Editing a nanobody against a rhamnose-binding lectin

The target is the rhamnose-binding lectin RBL from Triplophysa, possibly a single domain of it: MLQRGLSGLTLLLLLCHDGVKATDLVICEQQPTFLSCGDAPIKVRSVFYGRDDMTTCTSVNTDYPDTACALSDALPIAATKCDGKALCQIIPHETFSDPCSGTSKYMRLSYDCLRPGDV

The starting nanobody, numbered sequentially along its chain, is: QVQLQESGGGLVQAGGSLRLSCAASGRNSSFEVMGWFRQAPGKEREFVAAVGDTHKIQYYADSVKGRFTISRDNAKNTVFLQMNSLKPEDTAVYYCAGQEPRSMGPLTYAYFYWGKGTQVTVSS

Here is the predicted structure of the unmutated complex.
Amino acid sequence: MLQRGLSGLTLLLLLCHDGVKATDLVICEQQPTFLSCGDAPIKVRSVFYGRDDMTTCTSVNTDYPDTACALSDALPIAATKCDGKALCQIIPHETFSDPCSGTSKYMRLSYDCLRPGDV
Amino acid sequence: QVQLQESGGGLVQAGGSLRLSCAASGRNSSFEVMGWFRQAPGKEREFVAAVGDTHKIQYYADSVKGRFTISRDNAKNTVFLQMNSLKPEDTAVYYCAGQEPRSMGPLTYAYFYWGKGTQVTVSS
Repeated sequence: MLQRGLSGLTLLLLLCHDGVKATDLVICEQQPTFLSCGDAPIKVRSVFYGRDDMTTCTSVNTDYPDTACALSDALPIAATKCDGKALCQIIPHETFSDPCSGTSKYMRLSYDCLRPGDV
Repeated sequence: QVQLQESGGGLVQAGGSLRLSCAASGRNSSFEVMGWFRQAPGKEREFVAAVGDTHKIQYYADSVKGRFTISRDNAKNTVFLQMNSLKPEDTAVYYCAGQEPRSMGPLTYAYFYWGKGTQVTVSS
């Protein structure tokens, strides 16, 4: 397990983004989102879609009985939709299959903006 | 407190044009992405158009390509939608939106601000 706490996990996430944007973003299921890299191409690095805690996106959701829920092919779906584009829309409940009916879900996503010369 | 305010909606004949504007208040920095969505009676809100902070990349729903043009003025935190060749099917409430990342506790959310909407009605 990675180091817990601010210094360990936060530093590891920062060190993983050799590109411009490697920070995980949380998107609640019902909200659209855009991945934006200005003029640079997007490269999706990781995707989680489901629910694995009882605290994320709870200010907008009340039904989350399943906390062991994850879509196994979320990364390739998001990558097919967004890789190579400079601007890409994801609406989680429209983009992904439902891995667990009756539980409100969220997405965690990280992506890079490929800088010139990062071929 | 950030607020988005749309203007420019109204009634227009089919084939006509309207220009929507949306100004953000309560902040000085531009959004990473600004855009427009719409909702017709009895339907879900649907995407119309978006533009990134460099103004070079626009993204349009297929139903409006070639007819609608999105633009933005980052100095005024304002986004515009020029709607040409309007059809009755374009009748809806049009919502302005702005997106940016926001940290809330240990997590960073893709946060979305919404306007209150402006009615566009296209009569045949």

Every structure and every effect on binding described here is a computer prediction, not a measurement.

Would the nanobody be predicted to hold the target more firmly with Q99K and Y109E? Both sit in CDR3. Q99 lies against target T33 and F34, hydrogen bonding to T33 and the F34 backbone, while Y109 rests on target V26.

Result: No, it is predicted to hold far less firmly, and the starting design remains the template, the base for further edits. The mutant has no reliable bound structure. Lysine probably cannot reproduce glutamine's hydrogen bonds, and glutamate is a poor partner for valine, but either edit could be responsible.

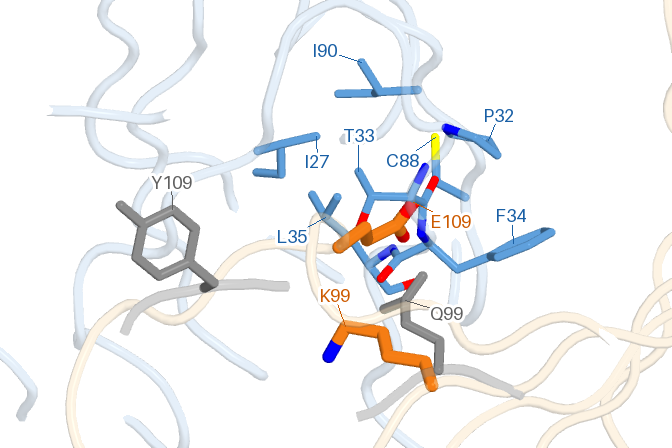
Q99K and Y109E laid onto the template's pose near target P32, T33 and F34, with old side chains gray, new ones orange and target residues blue. Dashes in these pictures mark polar contacts in a single prediction; only those that persist from model to model count as bonds in the text.

Is a mutant with Q99R and L107V predicted to gain or lose affinity? Q99 again gives up its place at target T33 and F34, and L107, also in CDR3, touches target V26.

Result: It is predicted to lose a great deal, and the template stands. No convincing pose emerges. Both positive replacements for Q99 have fared badly, suggesting a need for its neutral amide, though neither was tried alone.

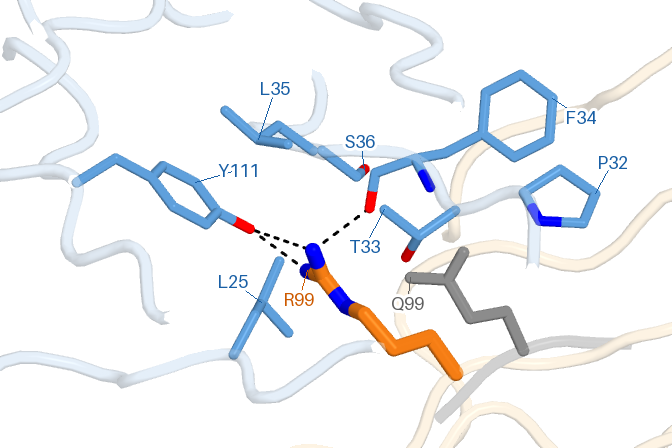
Q99R near target T33, F34 and S36.

Should we expect L107F with Y109W to keep, gain or lose binding? These edits enlarge two CDR3 side chains that lean on target V26.

Result: The mutant is expected to lose binding and is set aside. W109 still meets target V26, but F107 lies against target D24 instead. Trading a hydrophobic partner for an acidic one may cost something, or tryptophan may fit awkwardly.

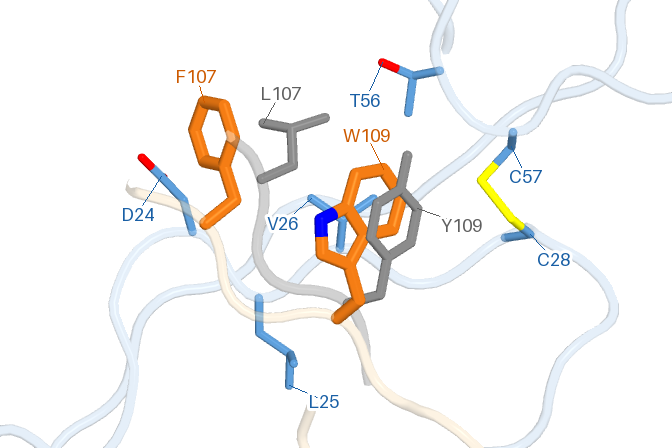
L107F and Y109W beside target D24, L25 and V26.

What might Y59E and F112K do to the modelled strength of binding? Y59 in CDR2 touches target L87, and F112 in CDR3 covers target P32 and F34.

Result: They are expected to weaken it greatly, so the template is unchanged. The mutant finds no dependable placement. Both edits put a charge against nonpolar surface, where little is likely to repay the cost of shedding water.

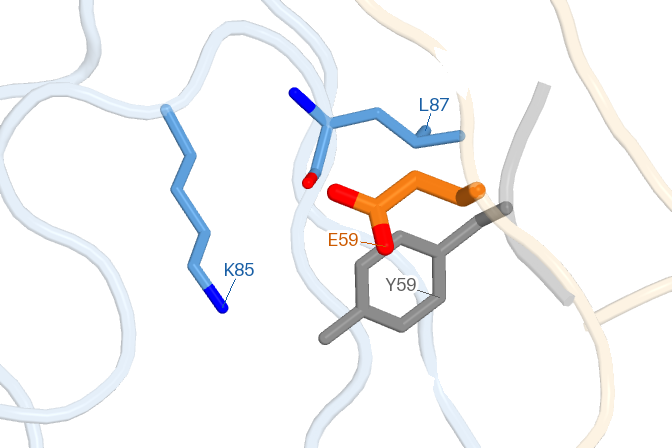
Y59E near target K85 and L87.

If we introduce Y109R and F112A, what happens to predicted binding? The outgoing CDR3 rings contact target V26 and the target's P32 and F34, respectively.

Result: Predicted binding falls sharply, with no credible pose, and neither edit is kept. Alanine is probably too small to cover target P32 and F34, and arginine may suit V26 poorly.

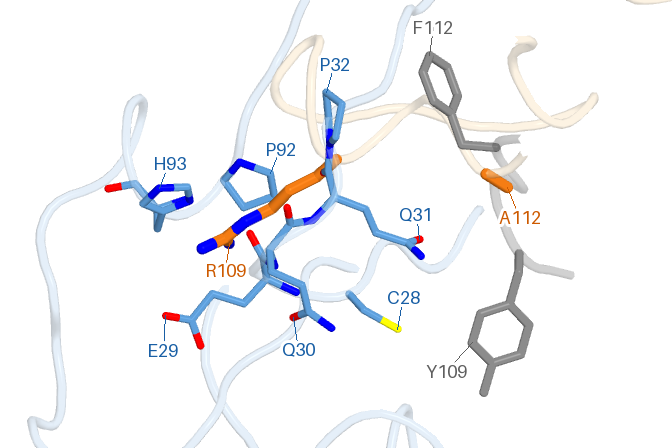
Y109R and F112A laid onto the template's pose near target Q30, Q31 and P32.

Is A110P with F112L predicted to be a gain-of-affinity change? A110 in CDR3 touches target I27 and shares a backbone hydrogen bond with target V26. F112 sits on target P32 and F34.

Result: Yes, predicted affinity improves, and this mutant becomes the template. P110 loses that hydrogen bond but nestles against target L25 and I27, while L112 retains both of phenylalanine's partners. Framework residue E44 also gains a hydrogen bond to target H93. Proline may stiffen the loop in a useful shape, and leucine keeps the contact hydrophobic, but their contributions cannot be separated.

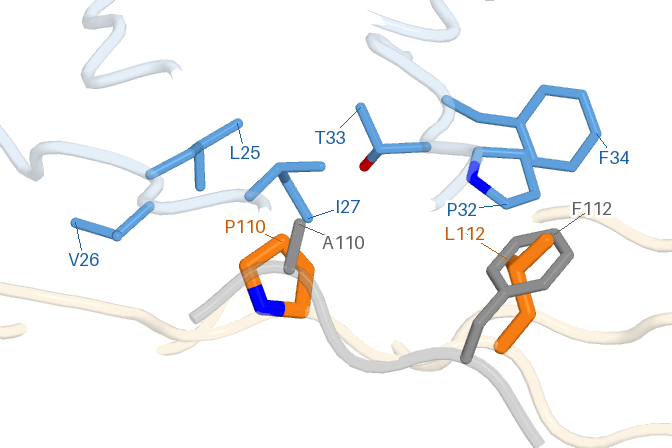
A110P and F112L against target L25, I27, P32 and F34.

Would E32D, I57D and R102W be expected to give a firmer hold? In the new template, E32 in CDR1 hydrogen bonds to target S36, I57 in CDR2 touches target A86 and L87, and R102 in CDR3 lies on target Y111.

Result: No, the modelled hold is much weaker, and the edits are dropped. No pose can be trusted. The shorter D32 may miss target S36, D57 brings a negative charge near target D39, and W102 may be too bulky.

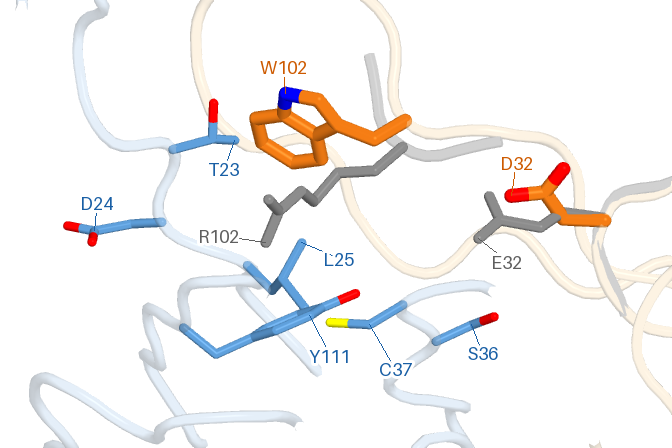
E32D and R102W laid onto the template's pose near target S36 and Y111.

Do A50V and L107I raise or lower the predicted affinity? A50 in CDR2 sits against target F34, and L107 now touches target D24 as well as V26.

Result: They are predicted to lower it greatly, and the template stays. I107 keeps both partners, V50 adds target L87, and binder Q99 settles against target T33. However, the binder loses the contacts of F37 with target P32, E44 with target H93 and Y59 with target Q89. The larger valine may nudge the binding face out of place, though isoleucine's branching near the backbone could also matter.

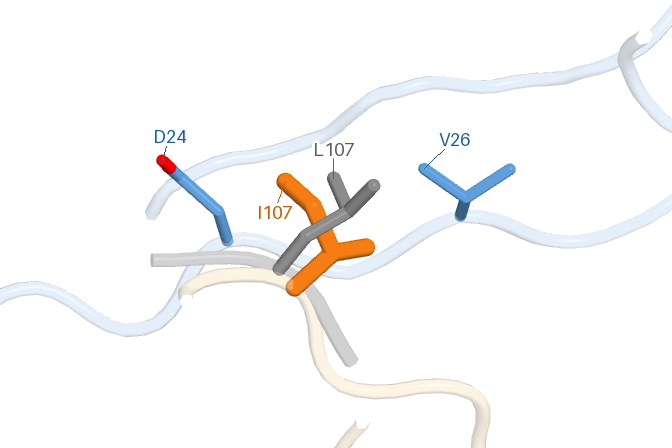
L107I beside target D24 and V26.

Is a mutant with I57T and G105D expected to keep, gain or lose binding? I57 rests on target A86 and L87, whereas G105 in CDR3 has no consistent target partner.

Result: It is expected to lose much of its binding and is discarded. There is no reliable pose to explain why. One possibility is that the loop needs glycine's flexibility, or that aspartate is unwelcome near the target's D24.

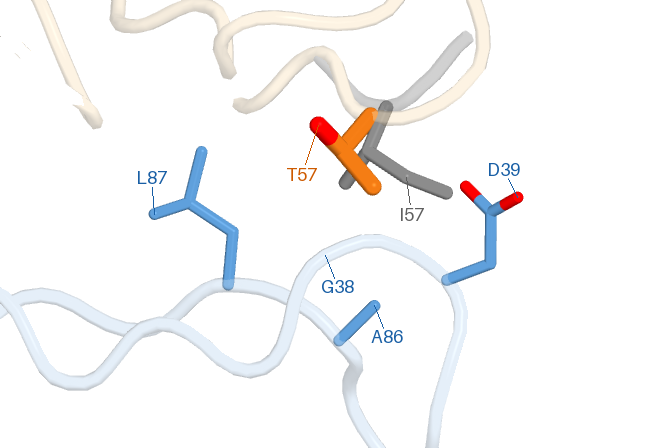
I57T laid onto the template's pose near target G38, A86 and L87.

What would L107I, P110D and L112Y do to computed binding strength? These CDR3 positions contact target D24 and V26, L25 and I27, and P32 and F34, in that order.

Result: They are predicted to weaken it severely, leaving the template in place. No convincing complex forms. Aspartate is a natural suspect, since it replaces proline with a charge beside two hydrophobic side chains, but L107I has also appeared in another poor mutant.

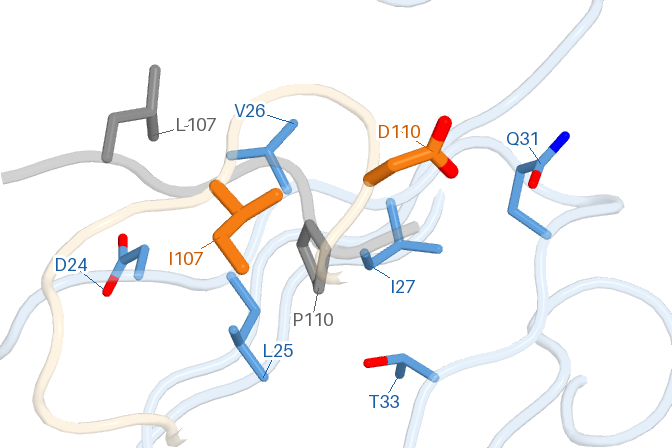
L107I and P110D near target D24, L25, V26 and I27.

What happens to modelled binding if we introduce I57M, S103F and L112N? I57 touches target A86 and L87, S103 in CDR3 has no regular contact, and L112 covers target P32 and F34.

Result: Computed binding drops steeply, without a dependable pose, and nothing is carried forward. The polar asparagine plausibly suits target P32 and F34 poorly, although the other edits may contribute.

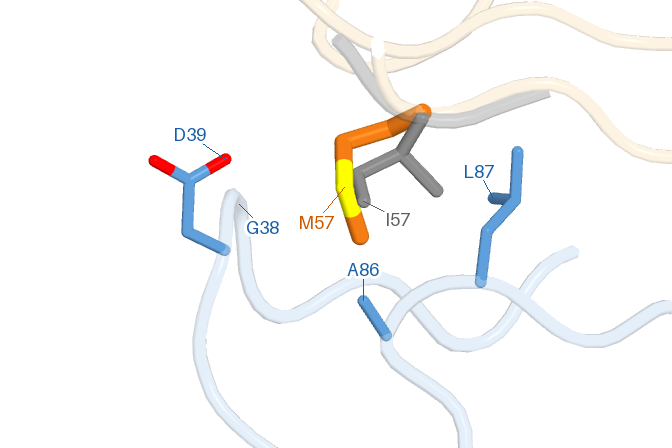
I57M laid onto the template's pose near target D39, A86 and L87.

Are V51G, Y109F and L112I expected to make a gain-of-affinity mutant? V51 in CDR2 only grazes target L87, Y109 rests on target V26, and L112 on target P32 and F34.

Result: No, predicted affinity is greatly reduced, and the template holds. With no trustworthy pose, contacts cannot explain this. The CDR3 edits look mild, but glycine may destabilize the base of CDR2, and isoleucine may not fit as leucine does.

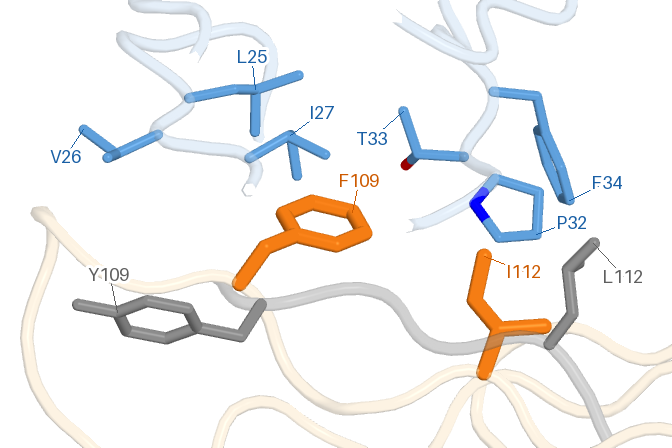
Y109F and L112I near target V26, P32 and F34.

Would the nanobody be expected to hold on more firmly with I57S, P106D and T108Y? I57 lies on target A86 and L87. In CDR3, P106 brushes target T23 and D24, while T108 touches target L25 and forms backbone hydrogen bonds with target D24 and V26.

Result: Yes, it is predicted to hold more firmly, and this mutant becomes the template. Y108 keeps those backbone bonds and lays its side chain on target T23 instead of L25. D106 still only brushes target T23 and D24, and S57 lightly touches target G38, A86 and L87. The tyrosine may help secure the loop, though no edit is isolated. Position 57 apparently need not be hydrophobic.

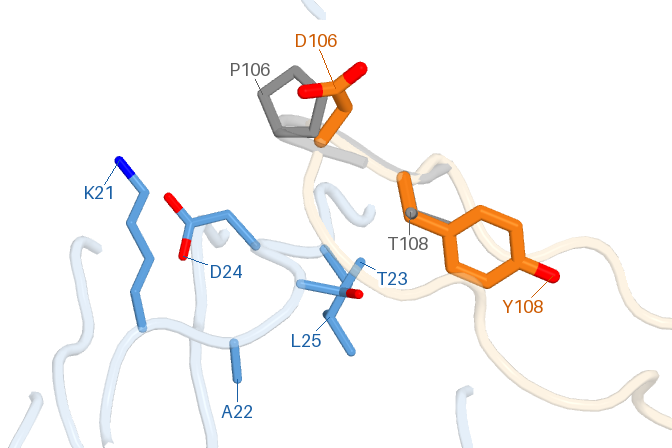
P106D and T108Y near target T23, D24 and L25.

Is affinity predicted to rise or fall with V51F and S57N? Both CDR2 residues make only glancing contact, V51 with target L87 and S57 with target G38, A86 and L87.

Result: It is predicted to fall, so both edits are dropped. N57 gains a hydrogen bond to the backbone of target G38, and F51 still hardly reaches target L87. These contacts do not account for the loss; the large ring may disturb the nanobody's own packing.

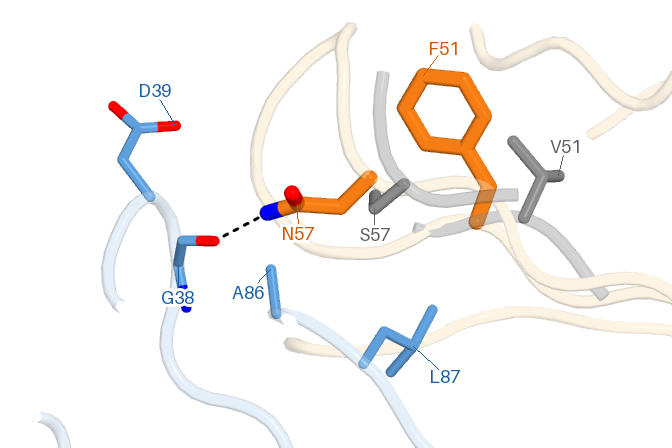
V51F and S57N near target G38, A86 and L87.

Is L107Y with Y109V expected to keep, gain or lose binding? L107 touches target D24 and V26, and Y109 rests on target V26.

Result: The mutant is expected to bind about as well, and the template is retained. Y107 keeps both partners, V109 only skims target V26, and binder Y108 adds a contact with target D24. Small gains and losses may cancel, and a ring at 109 seems dispensable in this setting.

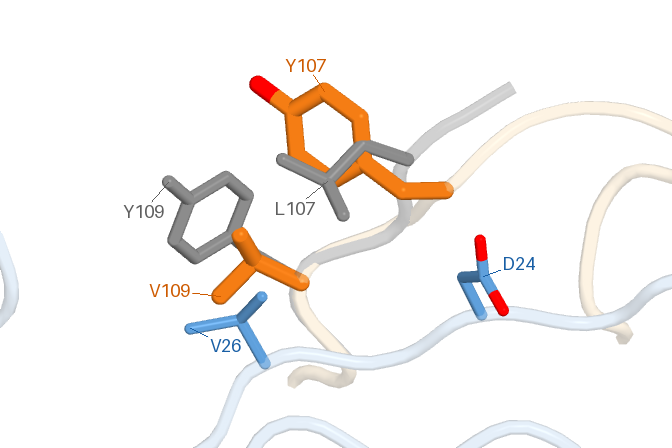
L107Y and Y109V beside target D24 and V26.

The best design carries I57S, P106D, T108Y, A110P and F112L. It is predicted to bind far better than the start, although its modelled interface is only moderately certain.

Its sequence is: QVQLQESGGGLVQAGGSLRLSCAASGRNSSFEVMGWFRQAPGKEREFVAAVGDTHKSQYYADSVKGRFTISRDNAKNTVFLQMNSLKPEDTAVYYCAGQEPRSMGDLYYPYLYWGKGTQVTVSS

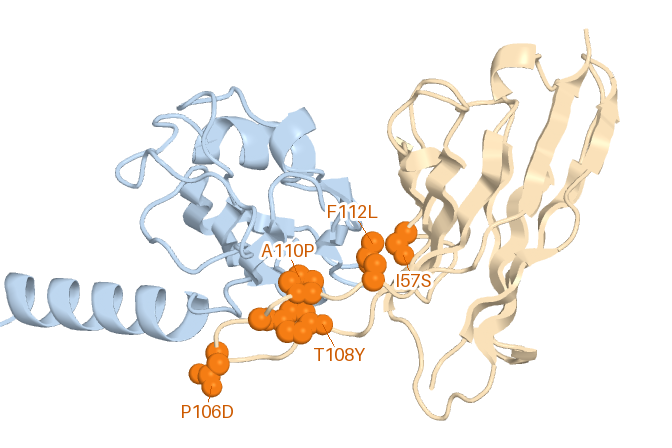
The final complex, with the target pale blue, the nanobody pale orange and the side chains changed from the start as orange spheres.

The predictions favor a binder that covers the target's exposed hydrophobic residues. Target P32 and F34 are central, met between them by the binder's V33, F37, F47, A50, L112 and W114. Leucine at 112 and a small residue at 50 suit this patch. Binder Y59 spans target K85 and L87 through Q89, while Q99 supplies hydrogen bonds to target T33 and F34. Around the edge, binder E32, E44, T54 and R102 hydrogen bond to target S36, H93, D39 and Y111, respectively.

They also favor a CDR3 that runs along target T23 to V26, with backbone hydrogen bonds and a tyrosine at 108, proline at 110 against target L25, and uncharged side chains at 107 and 109, where leucine and tyrosine serve well. Serine is enough at 57. The predictions discourage charges at binder positions 59, 99, 109, 110 and 112, small or polar residues at 112, and branching next to the backbone at 107. Since every mutant combined edits, these preferences remain inferences.